Notebook: nanobody edits against a DUF982 domain protein from Rhizobiaceae

Target, the DUF982 domain-containing protein: MHIPDVPWSIAVSVRLQNGSEHIFHGPYDALDFLENEWPLRHGQKYHRAIRSCRAALNKMTPLAIAREDFIAACLEAGMPAKAMPPVFYTGTAGARSTR
Starting binder, a nanobody and the first parent sequence: QVKLEESGGGSVQAGGSLRLSCAASGHTDRISSMGWFRQVPGKEREGVARISSRLGQTWYADSVRDRFTISQDNAKNTVYLQMNSLKLEDTAIYYCTLVRPRRRYSGTEELVWGQGTQVTVSS

Predicted starting complex, target first:
């Protein structure tokens, strides 16, 4: 899949409402989650995150803006979210998100 | 679902050693990495050490490099953290963690946490 090769340099870790924690590596994965598994499909930050993730995938908005908007949407929906440097989940110095 | 069982925590004097173990059970196919975080009360969790399951590559936080060694036994889906030359600042709750891909979100990974084990270093 060609588009998933545009990752955030710093991934986002999110604790979902069922208590599980998931790592999102870029706007493609974030948008898929927003569109297909979001717990409440309303809210200002939810809609903003969808727009900015789509815009980032079309190279119309910086990746960092989409990342921050995704974090804000998660927080709005009651799902704690924070930065997750690659070394904390890959066990390597390199970014796993490119594989 | 995957379950992590930690063991080996406890109290030790500064300069001493402890060995932590963490065994994974349940759906343990396709593990990407296992490792350890720690948390001092009132502070954020921090990564300590991690090992990639396939290649055995390791990473360590600067504060523990040369004192801690992570290793794995893939036949038992178990990782170990050998902690030598322990210091007062190593006192924390140590959490085993496991990363694996989610089938439904092929680019997204699941991070599984253990319940934690207390390590206390005293002078």
């Amino acid at each position: 899949m060609h588009i998933p090769d545009v990752p955030w340099s710093i991934a986002v870790s999110v604790r979902l409402q069922n208590g599980s924690e998931h790592i999102f590596h870029g706007p493609y994965d974030a948008l898929d989650f927003l569109e297909n598994e979001w717990p409440l499909r309303h809210g200002q930050k939810y809609h903003r995150a969808i727009r900015s993730c789509r815009a980032a995938l079309n190279k119309m908005t910086p990746l960092a803006i989409a990342r921050e908007d995704f974090i804000a949407a998660c927080l709005e929906a009651g799902m704690p979210a924070k930065a997750m440097p690659p070394v904390f989940y890959t066990g390597t110095a390199g970014a796993r998100s490119t594989r | 679902q995957v379950k992590l069982e930690e063991s080996g925590g406890g109290s030790v004097q500064a300069g001493g050693s402890l060995r932590l173990s963490c065994a994974a059970s349940g759906h343990t196919d396709r593990i990407s990495s296992m490792g350890w975080f720690r948390q001092v009360p009132g502070k954020e969790r921090e990564g300590v050490a991690r090992i990639s399951s396939r290649l055995g590559q390791t990473w360590y936080a600067d504060s523990v490099r040369d004192r801690f060694t992570i290793s794995q036994d893939n036949a038992k889906n178990t990782v170990y953290l050998q902690m030598n030359s322990l210091k007062l600042e190593d006192t924390a709750i140590y959490y085993c963690t496991l990363v694996r891909p989610r089938r439904r979100y092929s680019g997204t990974e699941e991070l599984v946490w253990g319940q934690g084990t207390q390590v206390t270093v005293s002078s």

No binding result given here was measured; each one, like each structure, comes out of a computer model. Residues are numbered straight along each chain as shown, not by an antibody scheme.

The site on the target mixes greasy, acidic and polar surface. Strand residues E21, H22, I23 and F24 run along one part of it, with H25 just beyond. Helix residues D29, D32, F33 and E37 bring three acids and a phenylalanine. V87, F88, Y89 and T90 form another patch, followed by G91 and T92. In the starting model, the binder's CDR3 lies along the strand: the backbones of E109 and L111 pair with those of the target's I23 and E21. R102 forms a salt bridge with the target's E37, while F37, R50 and W59 cover F88 and V87.

The first design carries the edit L111H. L111 sits late in CDR3, where its backbone hydrogen-bonds with that of the target's E21 and its side chain packs against E21 and I23. If L111H is introduced into the binder, binding to the target is predicted to weaken severely. The model finds no placement it trusts, so there are no new contacts to read. Histidine is more polar than leucine, which probably suits the greasy I23 less well. The parent sequence is unchanged.

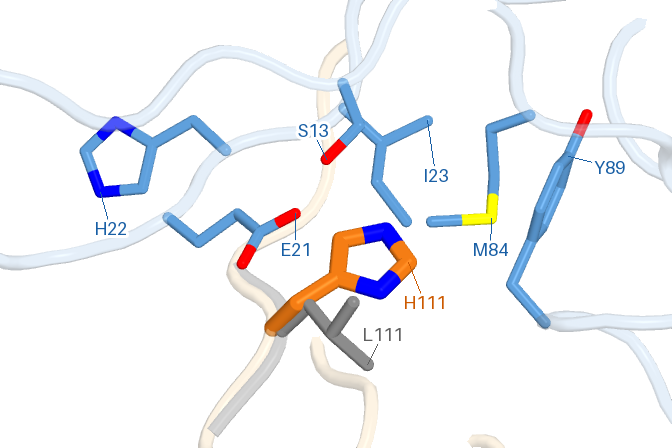
L111H laid onto the earlier design's pose, with the old side chain in gray, the new one in orange and the target's S13, E21, H22, I23, M84 and Y89 in blue. In every panel, a dashed line is a polar contact in that particular model; the text follows the consensus of the predictions, so the two can differ.

The next design puts a larger, aromatic side chain at the same place, L111F. The leucine it replaces has the contacts just described, with the target's E21 and I23. If the binder is given L111F, it will likely bind the target far worse. Again the model settles on no reliable pose. Phenylalanine is greasy too, so its bulk may be the problem here. The parent sequence stays.

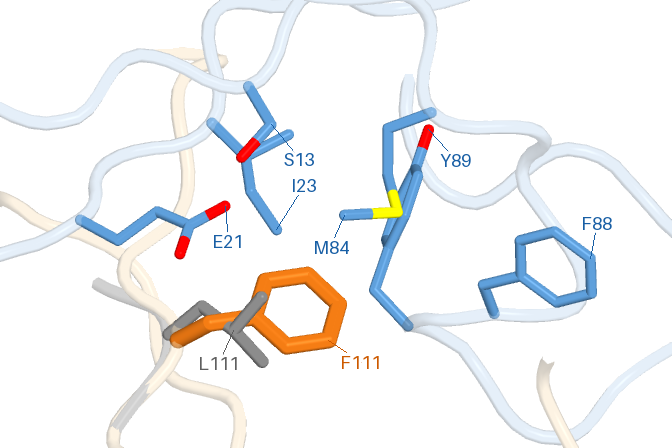
L111F laid onto the earlier design's pose, with the target's S13, E21, I23, M84, F88 and Y89.

Now the edit moves to CDR1: S33R. In the parent sequence S33 is a small polar residue with no lasting contact to the target. With S33R, the binder likely ranks far below the parent sequence. The predicted complex loses its definition, and no contact of R33 can be trusted. A long, charged side chain may be hard to accommodate where a small one sat. S33 is kept.

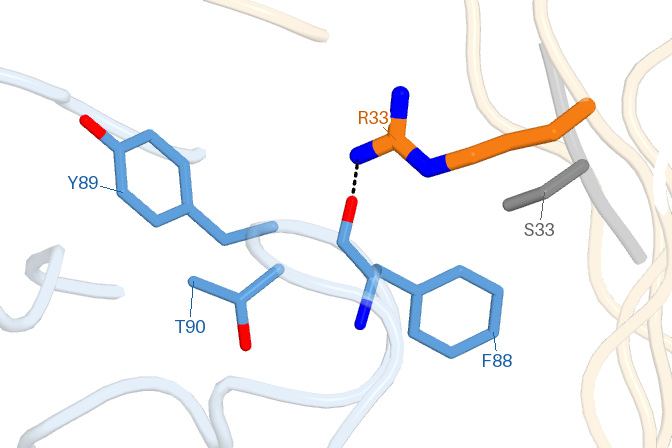
S33R, with the target's F88, Y89 and T90.

One position earlier in CDR1, the edit is S32V, which trades a small polar side chain for a small greasy one. S32 has no lasting contact with the target. Basically, S32V is predicted to push binding nowhere. V32 only grazes the target's T90. Elsewhere, the backbone of G107 gains a hydrogen bond to the target's D29, while the binder's R45 comes near the target's R15, a pairing of like charges. These changes may offset each other. The edit is not carried forward.

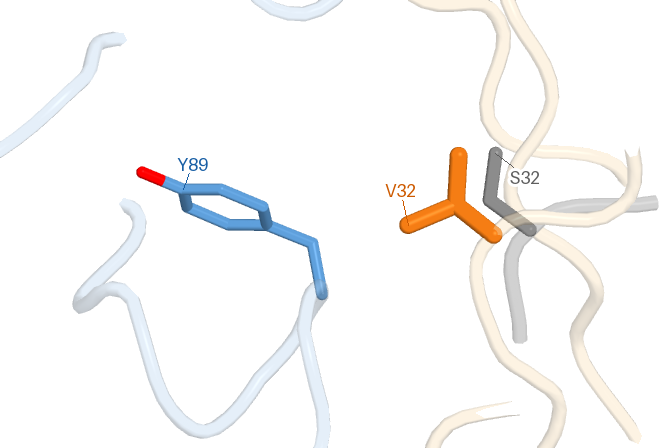
S32V, with the target's Y89.

The following design returns to CDR3 with Y105G, which removes a large aromatic side chain and leaves only backbone. Y105 makes no steady contact with the target. If Y105G is introduced into the binder, binding to the target is predicted to improve by a large margin. G105 touches nothing either, but the backbone of G107 now hydrogen-bonds to the target's D29, and Q57 packs against G91. Glycine's small size and flexibility may let the loop settle better, though these contacts alone don't account for so large a gain. Y105G joins the parent sequence.

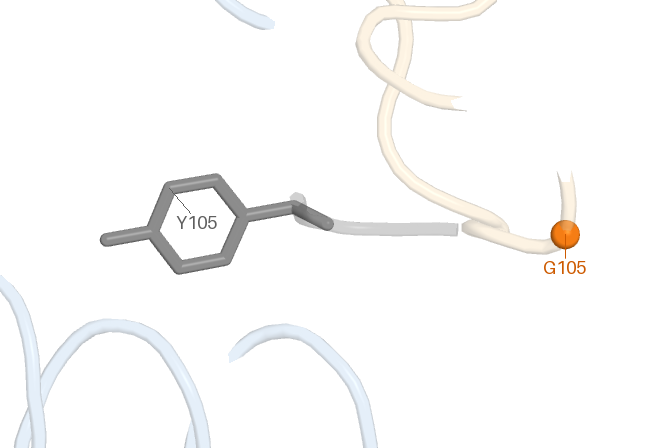
Y105G, with the old binder laid onto the new pose and no target residue close enough to be drawn.

Next comes R102Y, also in CDR3. R102 packs on the target's H22 and forms a salt bridge with E37, so the edit gives up a full charge next to an acid. If the binder is given R102Y, it will likely bind the target better. Y102 still packs on H22 and replaces the salt bridge with a hydrogen bond to E37. Nearby, the side chains of S33 and R50 gain hydrogen bonds to the backbones of the target's Y89 and F88, while F37 drops its contacts with P85 and V87. Tyrosine probably suits this spot because it is both aromatic and polar. R102Y is carried forward.

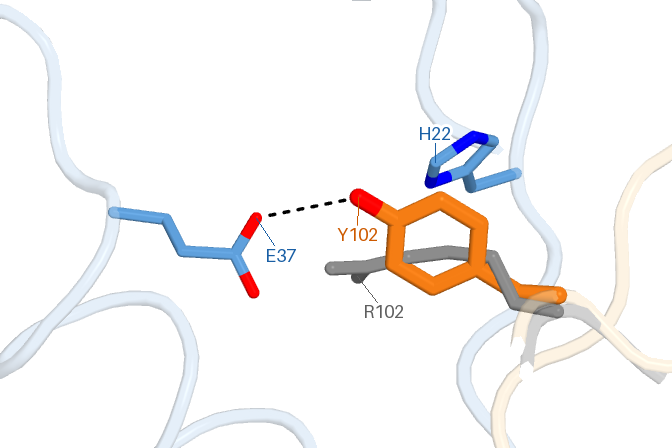
R102Y, with the target's H22 and E37.

The edit E109T takes a negative charge out of CDR3. E109 pairs backbone to backbone with the target's I23, and also hydrogen-bonds to and packs on H25. With E109T, the binder likely ranks far below the parent sequence. Yet T109 keeps all of those contacts; the one listed loss is next door, where the backbone of T108 lets go of the target's D29. The missing negative charge beside H25 may matter, but the contacts don't explain a drop this large. E109 remains.

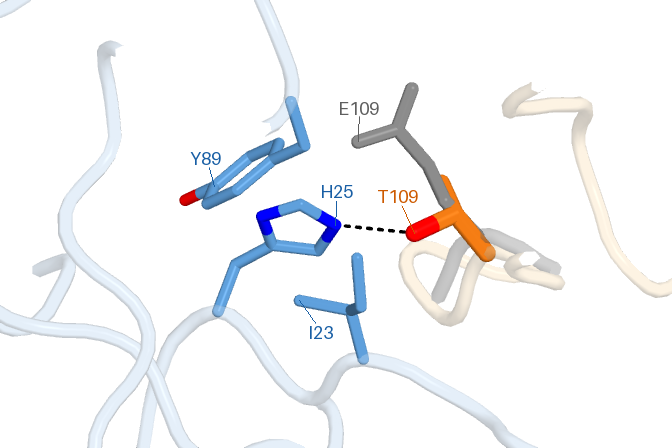
E109T, with the target's I23, H25 and Y89.

Back in CDR1, the edit is S33Y. S33 now has a job: its side chain hydrogen-bonds to the backbone of the target's Y89. Basically, S33Y is predicted to push binding downward, by a clear but not extreme step. Y33 packs on Y89 instead of making that hydrogen bond, and two neighbors lose ground: R50 its contact with T90, V99 its contact with Y89. The larger side chain probably crowds them. The parent sequence keeps its serine.

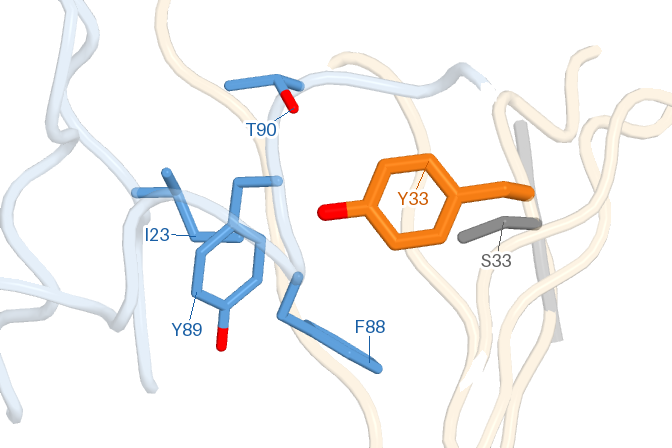
S33Y, with the target's I23, F88, Y89 and T90.

The next edit is T108R, in the part of CDR3 that faces the target's acids. T108 packs on H22 and F24, and its backbone hydrogen-bonds to D29. If T108R is introduced into the binder, binding to the target is predicted to improve clearly. R108 keeps those contacts, adds a hydrogen bond to H22 and packing on F33, and forms salt bridges with D32 and E37. A positive charge near several acids is the likely reason. T108R enters the parent sequence.

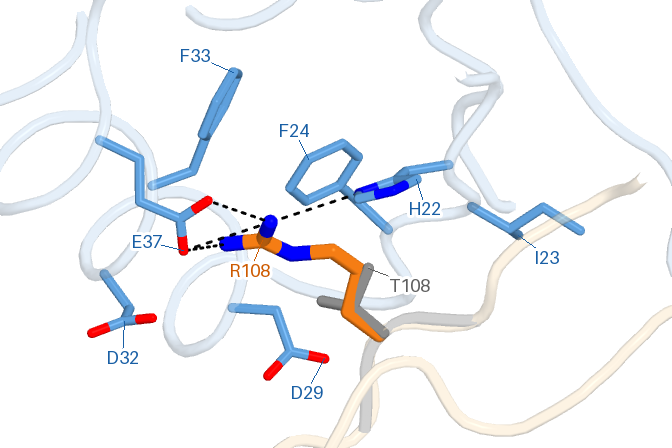
T108R, with the target's H22, I23, F24, D29, D32, F33 and E37.

The same position is edited again, this time to a short, uncharged residue: R108S. At stake are the contacts R108 has just made with H22, F24, D29, D32, F33 and E37. If the binder is given R108S, it will likely bind the target far worse. S108 packs only on F24 and D29, and both salt bridges are gone. The backbone of G107 picks up a hydrogen bond to H25, which doesn't make up for them. Losing the positive charge and the reach probably explains much of the drop. R108 stays.

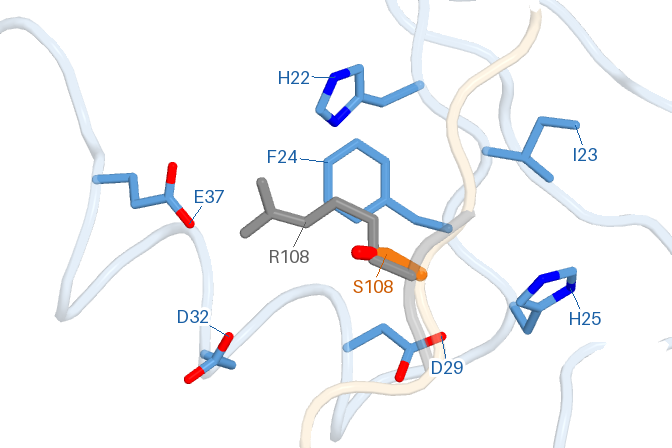
R108S, with the target's H22, I23, F24, H25, D29, D32 and E37.

L111 comes up once more, with the edit L111M. The leucine still pairs with the backbone of the target's E21 and packs on E21 and I23. With L111M, the binder likely ranks alongside the parent sequence. M111 keeps every one of those contacts and also packs on M84 and Y89, while S106 gains a hydrogen bond to D29. Methionine is greasy and close to leucine in size, which probably makes it an even swap, although the extra contacts bring no predicted gain. The leucine is retained.

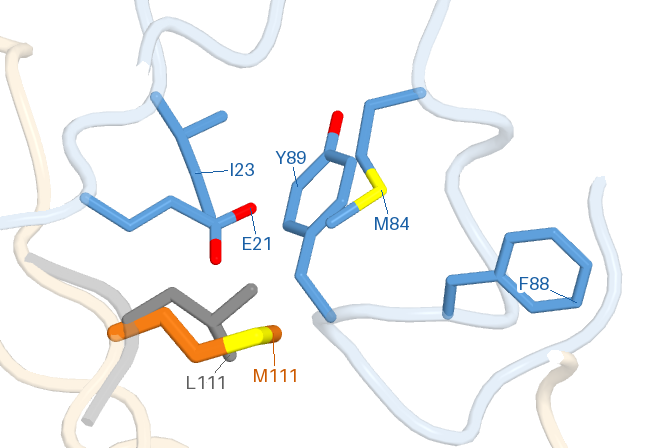
L111M, with the target's E21, I23, M84, F88 and Y89.

Another design tries S33H, an aromatic but more polar replacement in CDR1. S33 still holds the backbone of the target's Y89 through a hydrogen bond. Basically, S33H is predicted to push binding downward. H33 loses that bond and only brushes F88. R50 gains a hydrogen bond to the backbone of V87, and S106 gains one to D29, but they don't rescue the design. Histidine's greater size is a likely cause. The parent sequence is unchanged.

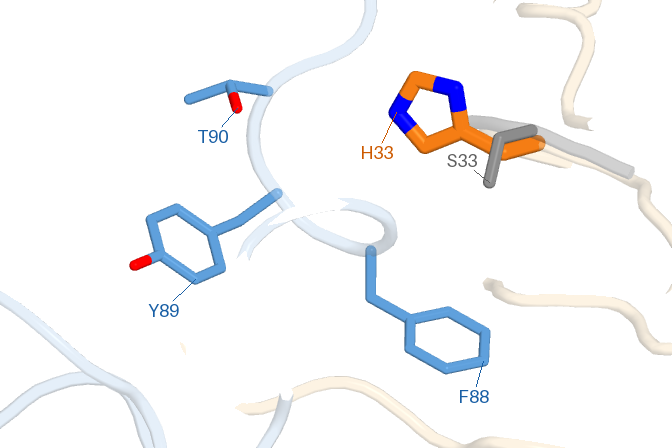
S33H, with the target's F88, Y89 and T90.

The edit L111I keeps the side chain greasy and the atom count the same, changing only where it branches. L111's contacts are still those with the target's E21 and I23. If L111I is introduced into the binder, binding to the target is predicted to weaken. I111 shows exactly the same listed contacts, so they don't explain the loss; the different shape of the side chain may. L111 stays in place.

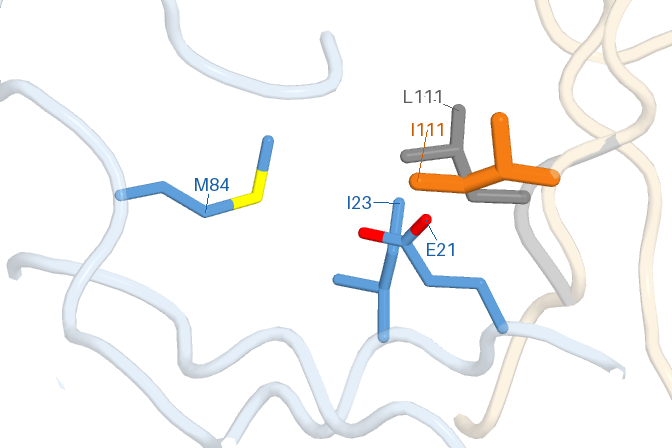
L111I, with the target's E21, I23 and M84.

At the start of CDR3, the edit V99D swaps a greasy side chain for a charged one. V99 packs on the target's I23 and Y89. If the binder is given V99D, it will likely bind the target far worse. D99 hardly meets I23 and loses Y89, while F37 lets go of F88 and R50 of T90. A negative charge is a poor match for a greasy pocket of contacts, which is the likely reason. V99 is kept.

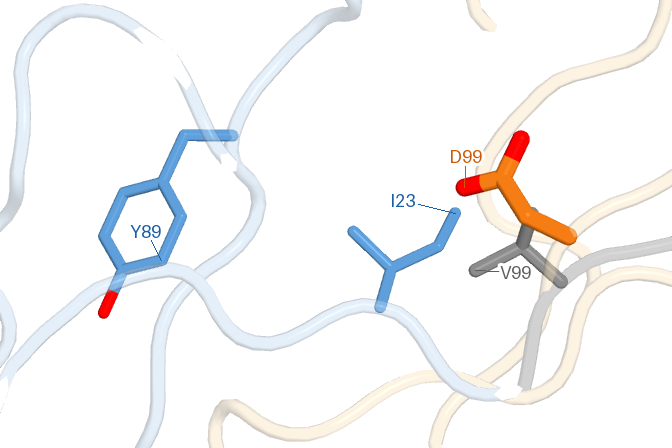
V99D, with the target's I23 and Y89.

V99N tests the same place with a side chain of similar size to aspartate but no charge. It too replaces V99's packing on the target's I23 and Y89. With V99N, the binder likely ranks below the parent sequence, though not as far down as with aspartate. N99 makes only faint contact with I23 and Y89, and R50 again loses T90; S106 gains a hydrogen bond to D29. Polarity alone seems to cost binding here, and charge seems to cost more. The valine remains.

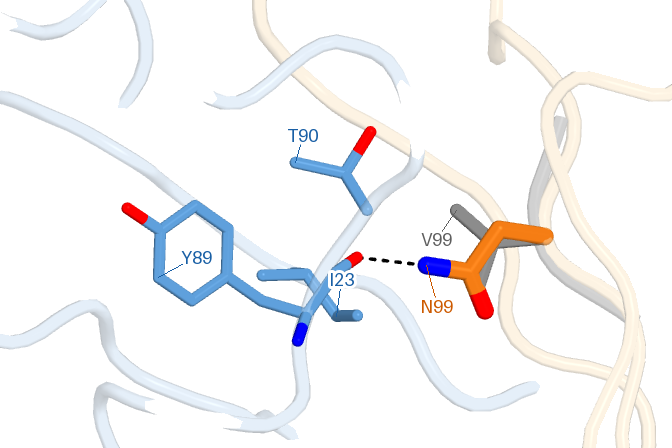
V99N, with the target's I23, Y89 and T90.

The edit G107A adds the smallest possible side chain to CDR3. G107 touches the target through its backbone, which hydrogen-bonds to D29. Basically, G107A is predicted to push binding nowhere. A107 keeps that bond and packs on H25, but R108 loses its salt bridge with D32 and its packing on F33. The small gain and the losses may balance. The glycine is retained.

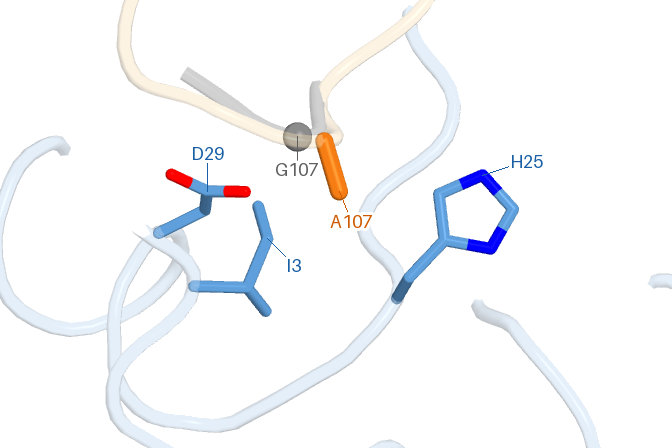
G107A, with the target's I3, H25 and D29.

The last design edits CDR2, with Q57L. Q57 makes only light contact with the target's G91 and T92. If Q57L is introduced into the binder, binding to the target is predicted to weaken. L57 actually packs more firmly on T92, so more contact doesn't mean a better design here. A greasy side chain against a polar threonine may be a poor trade. Q57 stays.

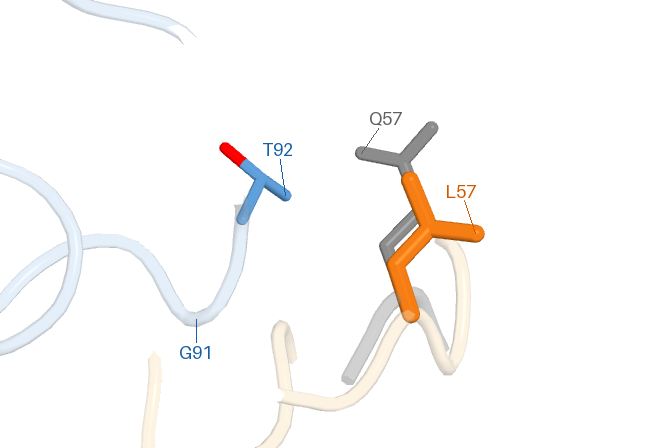
Q57L, with the target's G91 and T92.

The best design overall is therefore the starting nanobody with Y105G, R102Y and T108R, and it is predicted to bind far better than the start.
Final binder: QVKLEESGGGSVQAGGSLRLSCAASGHTDRISSMGWFRQVPGKEREGVARISSRLGQTWYADSVRDRFTISQDNAKNTVYLQMNSLKLEDTAIYYCTLVRPYRRGSGREELVWGQGTQVTVSS

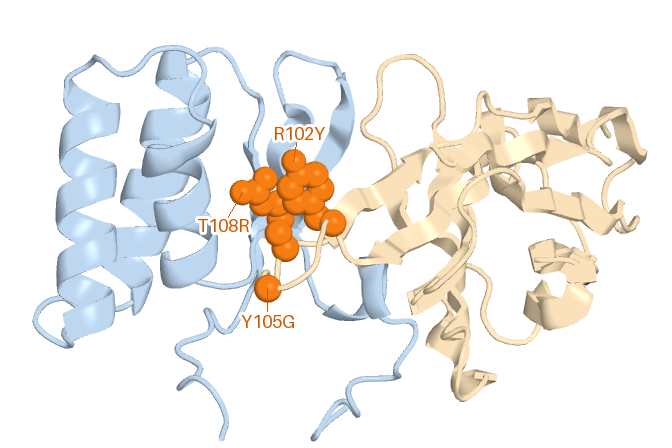
The whole final complex, with the target in pale blue, the binder in pale orange and the side chains that differ from the start as orange spheres.

What the predictions favor for this target is a CDR3 that lies along the E21 to I23 strand and reaches the acids beyond it. Position 108 wants a long, positively charged side chain near D32 and E37: arginine is favored over both threonine and serine. Position 102 favors tyrosine over arginine beside H22 and E37, so a positive charge is not the best answer everywhere near an acid. Position 109 favors glutamate over threonine, for reasons the contacts leave open.

Greasy contacts need the right size and shape. Position 111 favors leucine or methionine against I23; isoleucine is predicted to be weaker, and histidine and phenylalanine, both tried in the starting sequence, much weaker. Position 99 favors valine near I23 and Y89, and polar or charged replacements are best avoided. Position 33 favors small serine over arginine, tyrosine or histidine.

Away from direct contact, glycine at 105 is strongly favored over tyrosine, perhaps because it frees the loop. Positions 32 and 107 tolerate the small changes tried, and 57 favors glutamine over leucine. F37, R50, W59, E110 and W113 also touch the target in the final model, but none of them was varied, so their importance remains untested.